# Substitutions in an antibody Fv against L-rhamnose mutarotase

The target is L-rhamnose mutarotase: MKRKAFLIESKPGLSEEYKKRHNPIWPELKQELKKHGVCNYSIFLHENSESLFGYFEVEDEALFEKLGESEVMQQWWGYMTEVLVCESDQSLKAKEEMLSEVFHLD

The starting Fv, with each chain numbered sequentially: VH: EVQLVQSGAEVKKPGSSVKVSCKASGYTFSYYNYSWVRQAPGQGLEWMGEIFPYYGTTYYAQKFQGRVTITADESTSTAYMELSSLRSEDTAVYYCARSNLLYYALLYWGQGTLVTVSS VL: NFMLTQPHSVSESPGKTVTISCTRSSGEIDPDSIQWYQQRPGSAPTTVIYRGDKRRSGVPDRFSGSIDSSSNSASLTISGLKTEDEADYYCQSFDKSLRALVFGGGTKLTVL

Computed backbone of the complex, before any changes:
Amino acid sequence: MKRKAFLIESKPGLSEEYKKRHNPIWPELKQELKKHGVCNYSIFLHENSESLFGYFEVEDEALFEKLGESEVMQQWWGYMTEVLVCESDQSLKAKEEMLSEVFHLD
Amino acid sequence: EVQLVQSGAEVKKPGSSVKVSCKASGYTFSYYNYSWVRQAPGQGLEWMGEIFPYYGTTYYAQKFQGRVTITADESTSTAYMELSSLRSEDTAVYYCARSNLLYYALLYWGQGTLVTVSS
Amino acid sequence: NFMLTQPHSVSESPGKTVTISCTRSSGEIDPDSIQWYQQRPGSAPTTVIYRGDKRRSGVPDRFSGSIDSSSNSASLTISGLKTEDEADYYCQSFDKSLRALVFGGGTKLTVL
């Protein structure tokens, strides 16, 4: 079981829409995430900066890496760029920063 | 297996409308984009528009704005393209193709539907 | 809004290498948004290259895609050219500002 965390930012004023789109996520997306071994997935909003911190766990990193090839996952990532800060106006992808783990307690 | 199967060829008169269907199978229909692309005889590929059926969101090329309507029926896994006020210049093969919102690659294509507009 | 420019035709002998260019008229070319389609006469297009350099499953490795940022262009290269490669080839990209797909004008490849 590997722990992973990331940082993204919603576009100004769109963090409520970001929350709305995740509640619920698409049923097929949920199935796809579980099929790729993703569990304990939470996303936290820092309202003042509109930063979002995601945490999840993966059972198998090789299996998880295949998620990038999933077309429903790609559809979801593309759909979410409407409410997320991207690297530039021409970028196809949301700006995402993977975070390093500095502490863990069982 | 992902398949897109289109309706058969049509012959239309100028001023009428045509509605072409594109039935998807082998996957869950609603979570992908369906583009319509046409090709006049001896000409290149021309994008007309697309739909994301899950929300019913549509986007149209400026050239076809006001004449094209793209719809989807989730219960039959079918996308539709309707082109109105037909002219002889609308004679073409009409293709549907599946893409997604991230890379916009048309990875799956229907077989094409010939629409002939003649008097 | 931008255009994608391709040569109208290219030709080469069997066994040789051909390169088909696709030049974007304005704004920076993005490799992740470049696709290549092959269309044989009377058939629907098929995808040979997507996201700049990725081969579609079943496409021979003699097909390759590349990007040249300095000329703002993409290229489809076919080595070991075979007569079955004779087809029309289209590049395609996405205009994010117009929310529209853009095709190049197409290139007719003749094998000898």

All structures and binding outcomes here are computed, with none measured.

## Proline in place of light Lys96

Does proline in place of light Lys96, in CDR-L3, improve binding?

No, predicted binding drops. Lysine rests against target Gln90 and hydrogen-bonds to the backbone of target Ser91. Proline cannot donate a hydrogen bond, which may matter, though its own placement is uncertain. The starting Fv remains the working design.

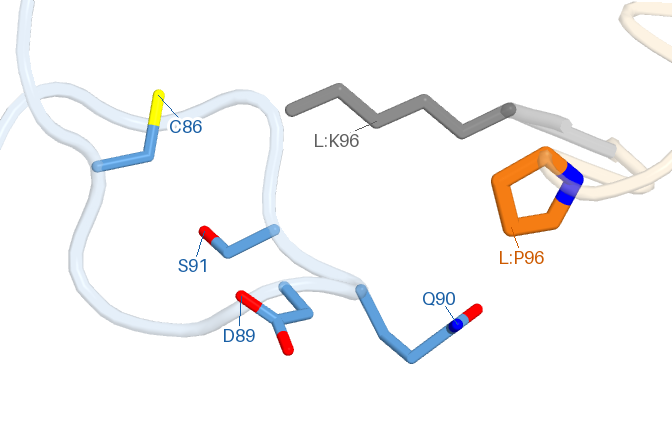
Light Lys96 (gray) and its proline replacement (orange), with target Asp89, Gln90 and Ser91 (blue). Dashes in these pictures mark polar contacts in a single prediction; only those that persist from model to model count as bonds in the text.

## Glycine in place of heavy Tyr31

Does glycine in place of heavy Tyr31, in CDR-H1, leave binding better or worse?

Worse, by prediction, so tyrosine stays. It packs against target Trp26, Glu28 and Val72, while its backbone hydrogen-bonds to target Gln75. Glycine only grazes Glu28 and Gln75, and heavy Tyr108 loses its hydrogen bond to target Glu71. This patch seems to need a side chain to cover it.

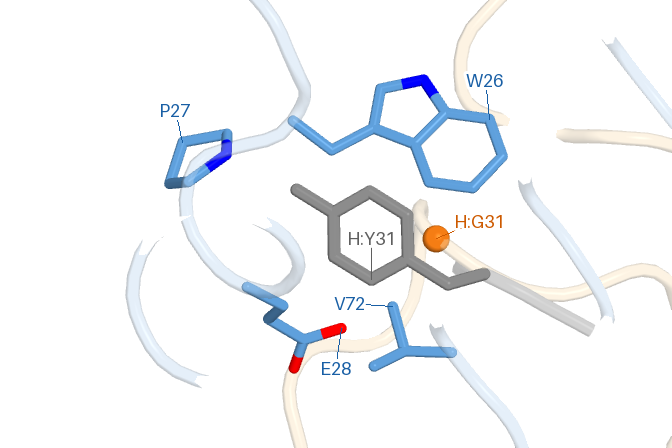
Glycine replacing heavy Tyr31, with target Trp26, Glu28 and Val72.

## Lysine in place of heavy Tyr32

Is a design with lysine in place of heavy Tyr32, in CDR-H1, worth ordering?

No, predicted binding falls sharply, and the substitution is dropped. Tyrosine lies against target Glu71. Lysine might seem a natural partner for that acid, but it cannot be placed reliably, suggesting that the ring's packing matters more than an opposite charge.

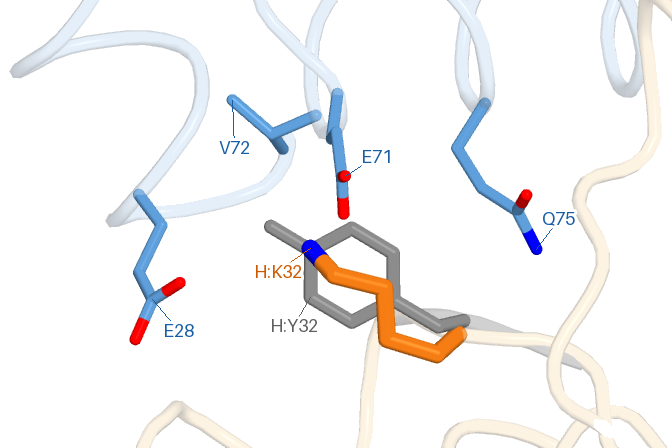
Lysine replacing heavy Tyr32, with target Glu71 and Val72.

## Tryptophan in place of heavy Phe52

Does tryptophan in place of heavy Phe52, in CDR-H2, make a stronger binder or a weaker one?

A weaker one is predicted, so phenylalanine stays. It contacts target Trp26, Gln75 and Tyr79, whereas tryptophan keeps only the two aromatic partners. Elsewhere, heavy Leu102 reaches target Lys93, and light Tyr50 and Arg51 gain a hydrogen bond and a salt bridge to target Glu69. The larger ring may shift the interface at a cost these gains cannot repay.

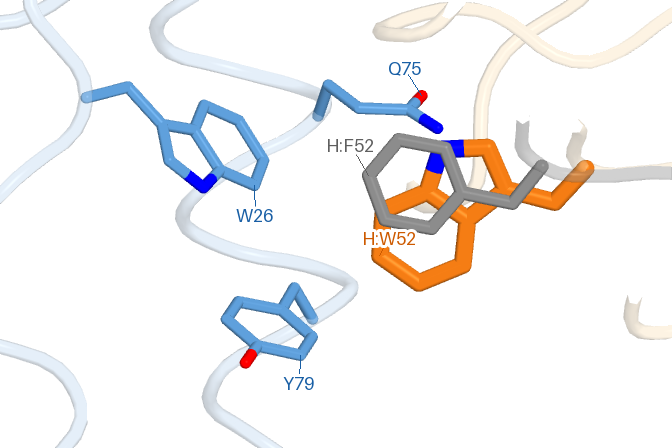
Tryptophan replacing heavy Phe52, with target Trp26, Gln75 and Tyr79.

## Glutamine in place of heavy Tyr54

If CDR-H2 carries glutamine in place of heavy Tyr54, does binding strengthen?

No, modelled binding stays about the same, and the working design stands. Packing against target Trp26 fades to a light touch, and heavy Asn100 loses its hydrogen bond to target Gln74. Neither contact appears essential.

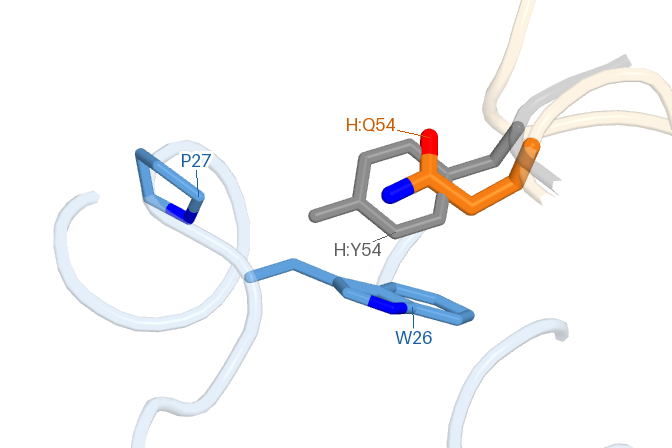
Glutamine replacing heavy Tyr54, with target Trp26 and Pro27.

## Valine in place of heavy Leu102

Is it true that valine in place of heavy Leu102, in CDR-H3, leaves binding about equal?

No, it is predicted to be far worse, so leucine remains. Leucine lies along a target helix at Gln74, Trp77 and Gly78, while valine's position is unresolved. Valine branches right beside the backbone, which may disturb the loop.

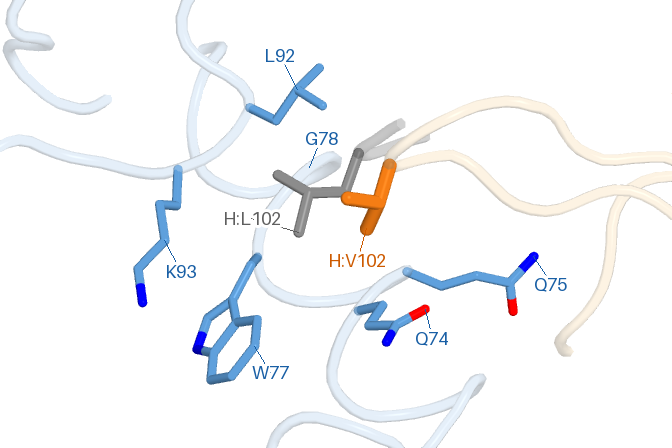
Valine replacing heavy Leu102, with target Gln74, Trp77 and Gly78.

## Phenylalanine in place of heavy Tyr32

Does phenylalanine in place of heavy Tyr32 improve binding?

Yes, predicted binding rises, and this becomes the working design. The ring still meets target Glu71 and now reaches target Val72 too. Shedding the hydroxyl plausibly lets it settle against that nonpolar side chain while keeping the flat surface lysine lacks.

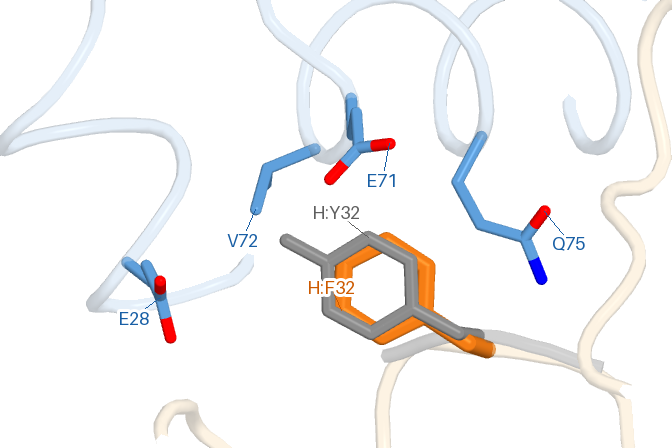
Phenylalanine replacing heavy Tyr32, with target Glu71 and Val72.

## Isoleucine in place of heavy Tyr31

Is binding better or worse with isoleucine in place of heavy Tyr31?

Better, as computed, and isoleucine is carried forward. In the working design, tyrosine covers target Trp26 and Glu28 but no longer Val72. Isoleucine reaches all three and keeps the backbone hydrogen bond to target Gln75, which heavy Phe32 now also contacts. Given glycine's result, the position seems to favor nonpolar bulk without needing a ring.

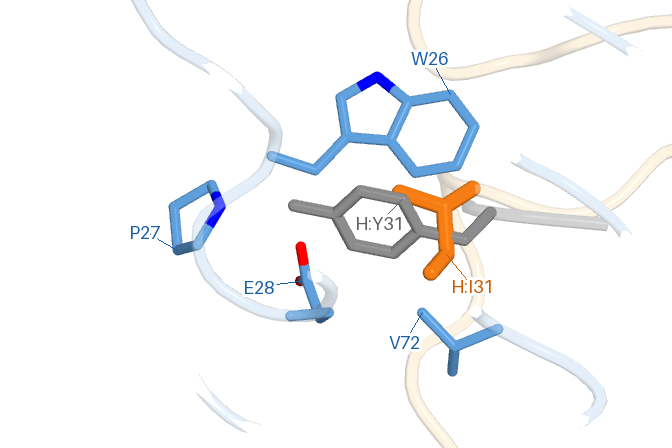
Isoleucine replacing heavy Tyr31, with target Trp26, Glu28 and Val72.

## Threonine in place of heavy Tyr59, leucine in place of heavy Tyr104

Is there a case for ordering threonine in place of heavy Tyr59 together with leucine in place of heavy Tyr104?

No, expected binding drops, and neither is kept. In CDR-H2, threonine loses tyrosine's faint contact with target Glu82. In CDR-H3, leucine preserves the packing against target Leu92, and heavy Asn100 gains a hydrogen bond to target Gln74. These contacts do not explain the decline, and neither substitution can be singled out.

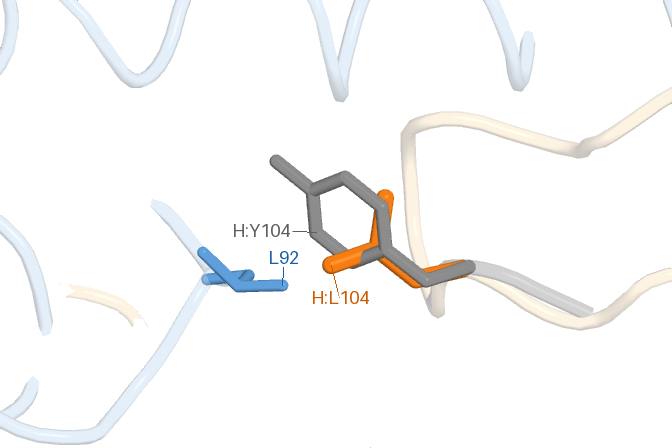
Leucine replacing heavy Tyr104, with target Leu92.

## Serine in place of heavy Leu102

Which describes the design with serine in place of heavy Leu102, stronger or weaker?

Neither, as predicted binding is equivalent, and leucine is retained. Serine keeps contact with target Gln74 but gives up Trp77 and Gly78. Valine's large penalty therefore may reflect its shape more than lost packing, although the working design has since changed.

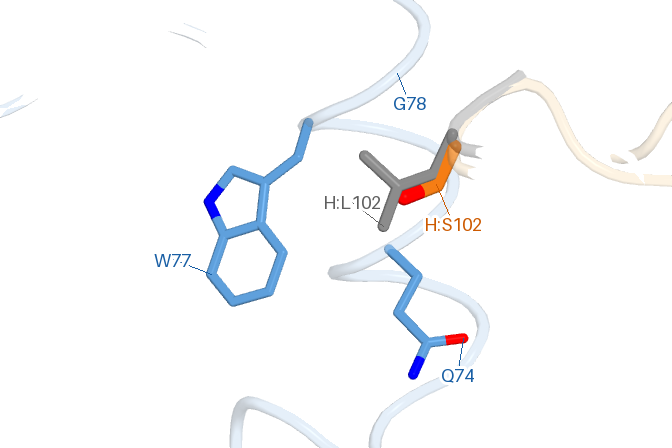
Serine replacing heavy Leu102, with target Gln74, Trp77 and Gly78.

## Leucine in place of heavy Tyr103

If CDR-H3 carries leucine in place of heavy Tyr103, does binding get stronger?

No, it is predicted to weaken, so tyrosine stays. Tyrosine hydrogen-bonds to target Gln74, which leucine, lacking a polar group, merely brushes. Heavy Asn100 picks up a hydrogen bond to the same glutamine, apparently without making up the loss.

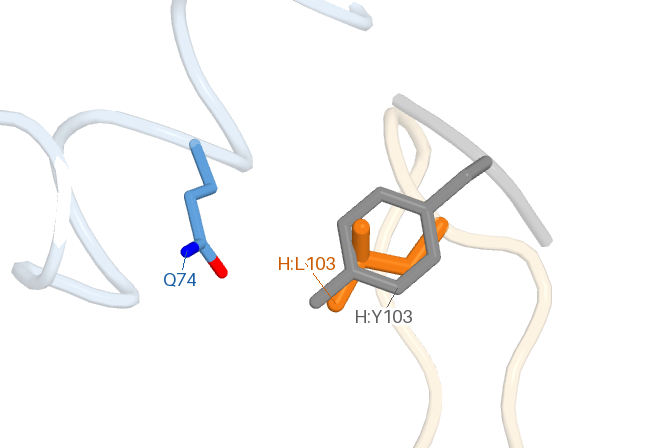
Leucine replacing heavy Tyr103, with target Gln74.

## Leucine in place of heavy Ser99, glutamine in place of heavy Tyr104

Is it true that leucine in place of heavy Ser99, with glutamine in place of heavy Tyr104, leaves binding about equal?

No, modelled binding improves, and both CDR-H3 substitutions join the working design. Their own contacts change little: heavy position 99 still skims target Gln75, and 104 still rests on target Leu92. Nearby, heavy Asn100 gains a hydrogen bond to target Gln74, and heavy Tyr103 adds packing there. The loop may sit better, but the credit belongs to the pair.

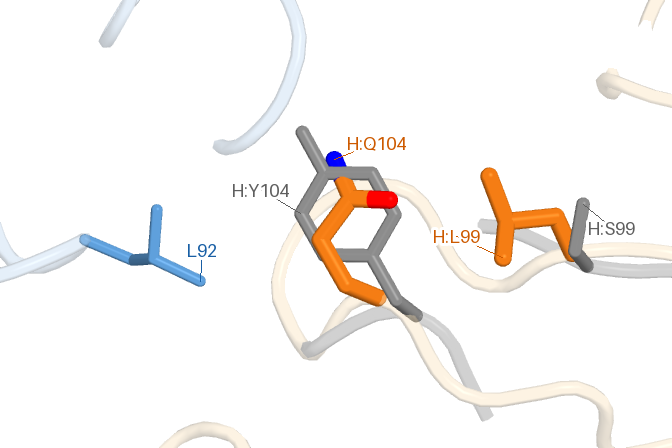
Leucine and glutamine replacing heavy Ser99 and Tyr104, with target Leu92.

## Asparagine in place of heavy Tyr55

Does asparagine in place of heavy Tyr55, in CDR-H2, improve binding?

No, predicted binding is about level, and tyrosine remains. Its hydrogen bonds to target Trp26 and Tyr79, and its packing against the latter, give way to a marginal contact with Tyr79. A new hydrogen bond between heavy Thr28 and target Glu28 may compensate.

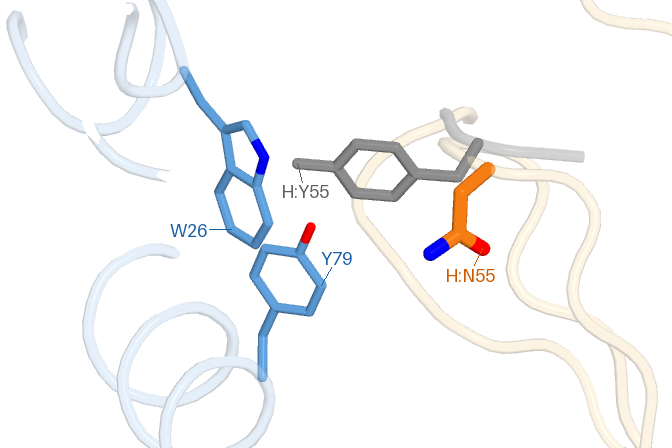
Asparagine replacing heavy Tyr55, with target Trp26 and Tyr79.

## Serine in place of heavy Arg98

Does serine in place of heavy Arg98, in CDR-H3, leave binding better or worse?

Worse, by prediction, so arginine stays. It forms a salt bridge with target Glu71, while the short, neutral serine makes no lasting target contact. Losing that charge pair is the likely cost.

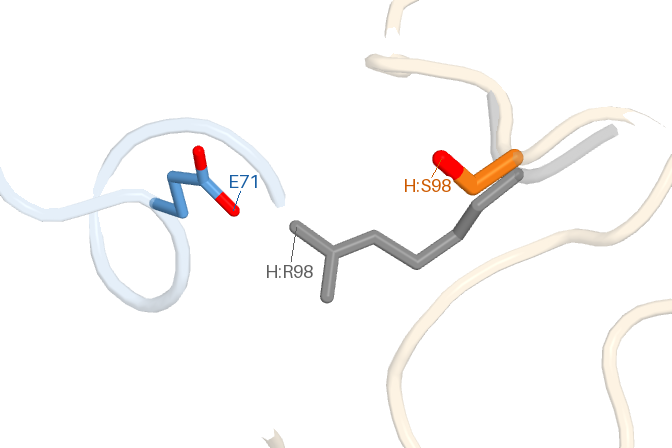
Serine replacing heavy Arg98, with target Glu71.

## Serine in place of heavy Thr28, methionine in place of light Arg56

Is serine in place of heavy Thr28, with methionine in place of light Arg56, worth ordering over the working design?

Predicted binding is about the same, so neither is adopted. In CDR-H1, serine sits against target Glu28 as threonine does. In CDR-L2, neither arginine nor methionine engages the target steadily.

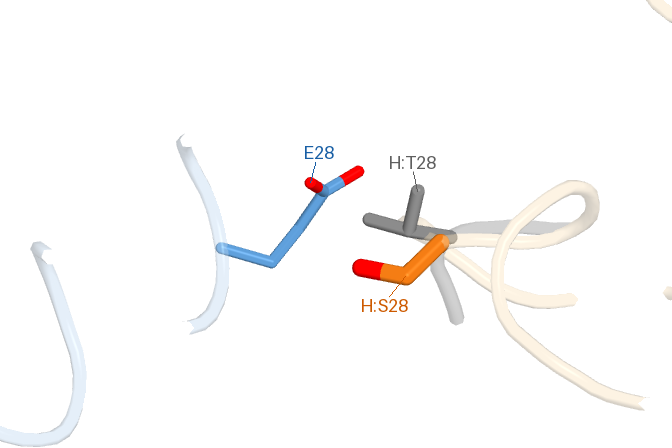
Serine replacing heavy Thr28, with target Glu28.

## What does this target want from a binder?

The best design carries heavy Ile31, Phe32, Leu99 and Gln104, and is predicted to bind far better than the start, with a confidently modelled interface: VH: EVQLVQSGAEVKKPGSSVKVSCKASGYTFSIFNYSWVRQAPGQGLEWMGEIFPYYGTTYYAQKFQGRVTITADESTSTAYMELSSLRSEDTAVYYCARLNLLYQALLYWGQGTLVTVSS VL: NFMLTQPHSVSESPGKTVTISCTRSSGEIDPDSIQWYQQRPGSAPTTVIYRGDKRRSGVPDRFSGSIDSSSNSASLTISGLKTEDEADYYCQSFDKSLRALVFGGGTKLTVL

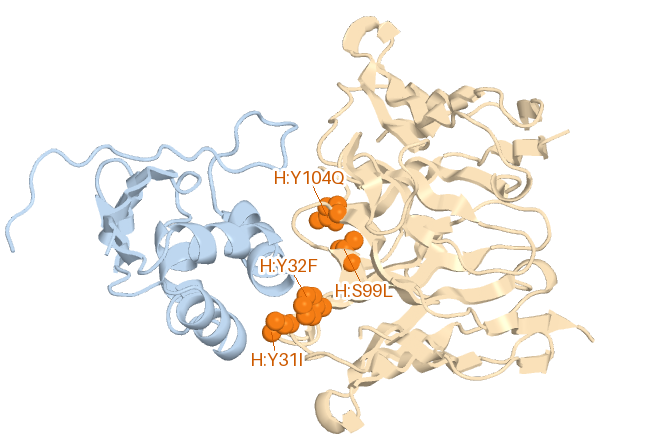
The final complex, with the target pale blue, the binder pale orange and the substituted side chains as orange spheres.

The predictions favor an interface led by the heavy chain, covering target Trp26 and the helical stretch from Glu71 to Tyr79. They prefer compact nonpolar bulk at heavy 31, phenylalanine rings at heavy 32 and 52, arginine at heavy 98 opposite target Glu71, and a hydrogen-bonding tyrosine at heavy 103 for target Gln74. Heavy Leu99 and Gln104 are favored together, and light Lys96 supplies hydrogen bonds to a target loop's backbone. Heavy Asn33 and the backbone of heavy Leu101 hydrogen-bond to target Gln75, though neither position is varied.

Heavy 54 and 55 each tolerate a smaller amide, and heavy 102 tolerates serine. The predictions argue most strongly against lysine at heavy 32 and valine at heavy 102. They also disfavor glycine at heavy 31, tryptophan at heavy 52, proline at light 96, heavy Thr59 paired with Leu104, and removing the polar contacts of heavy 98 or 103.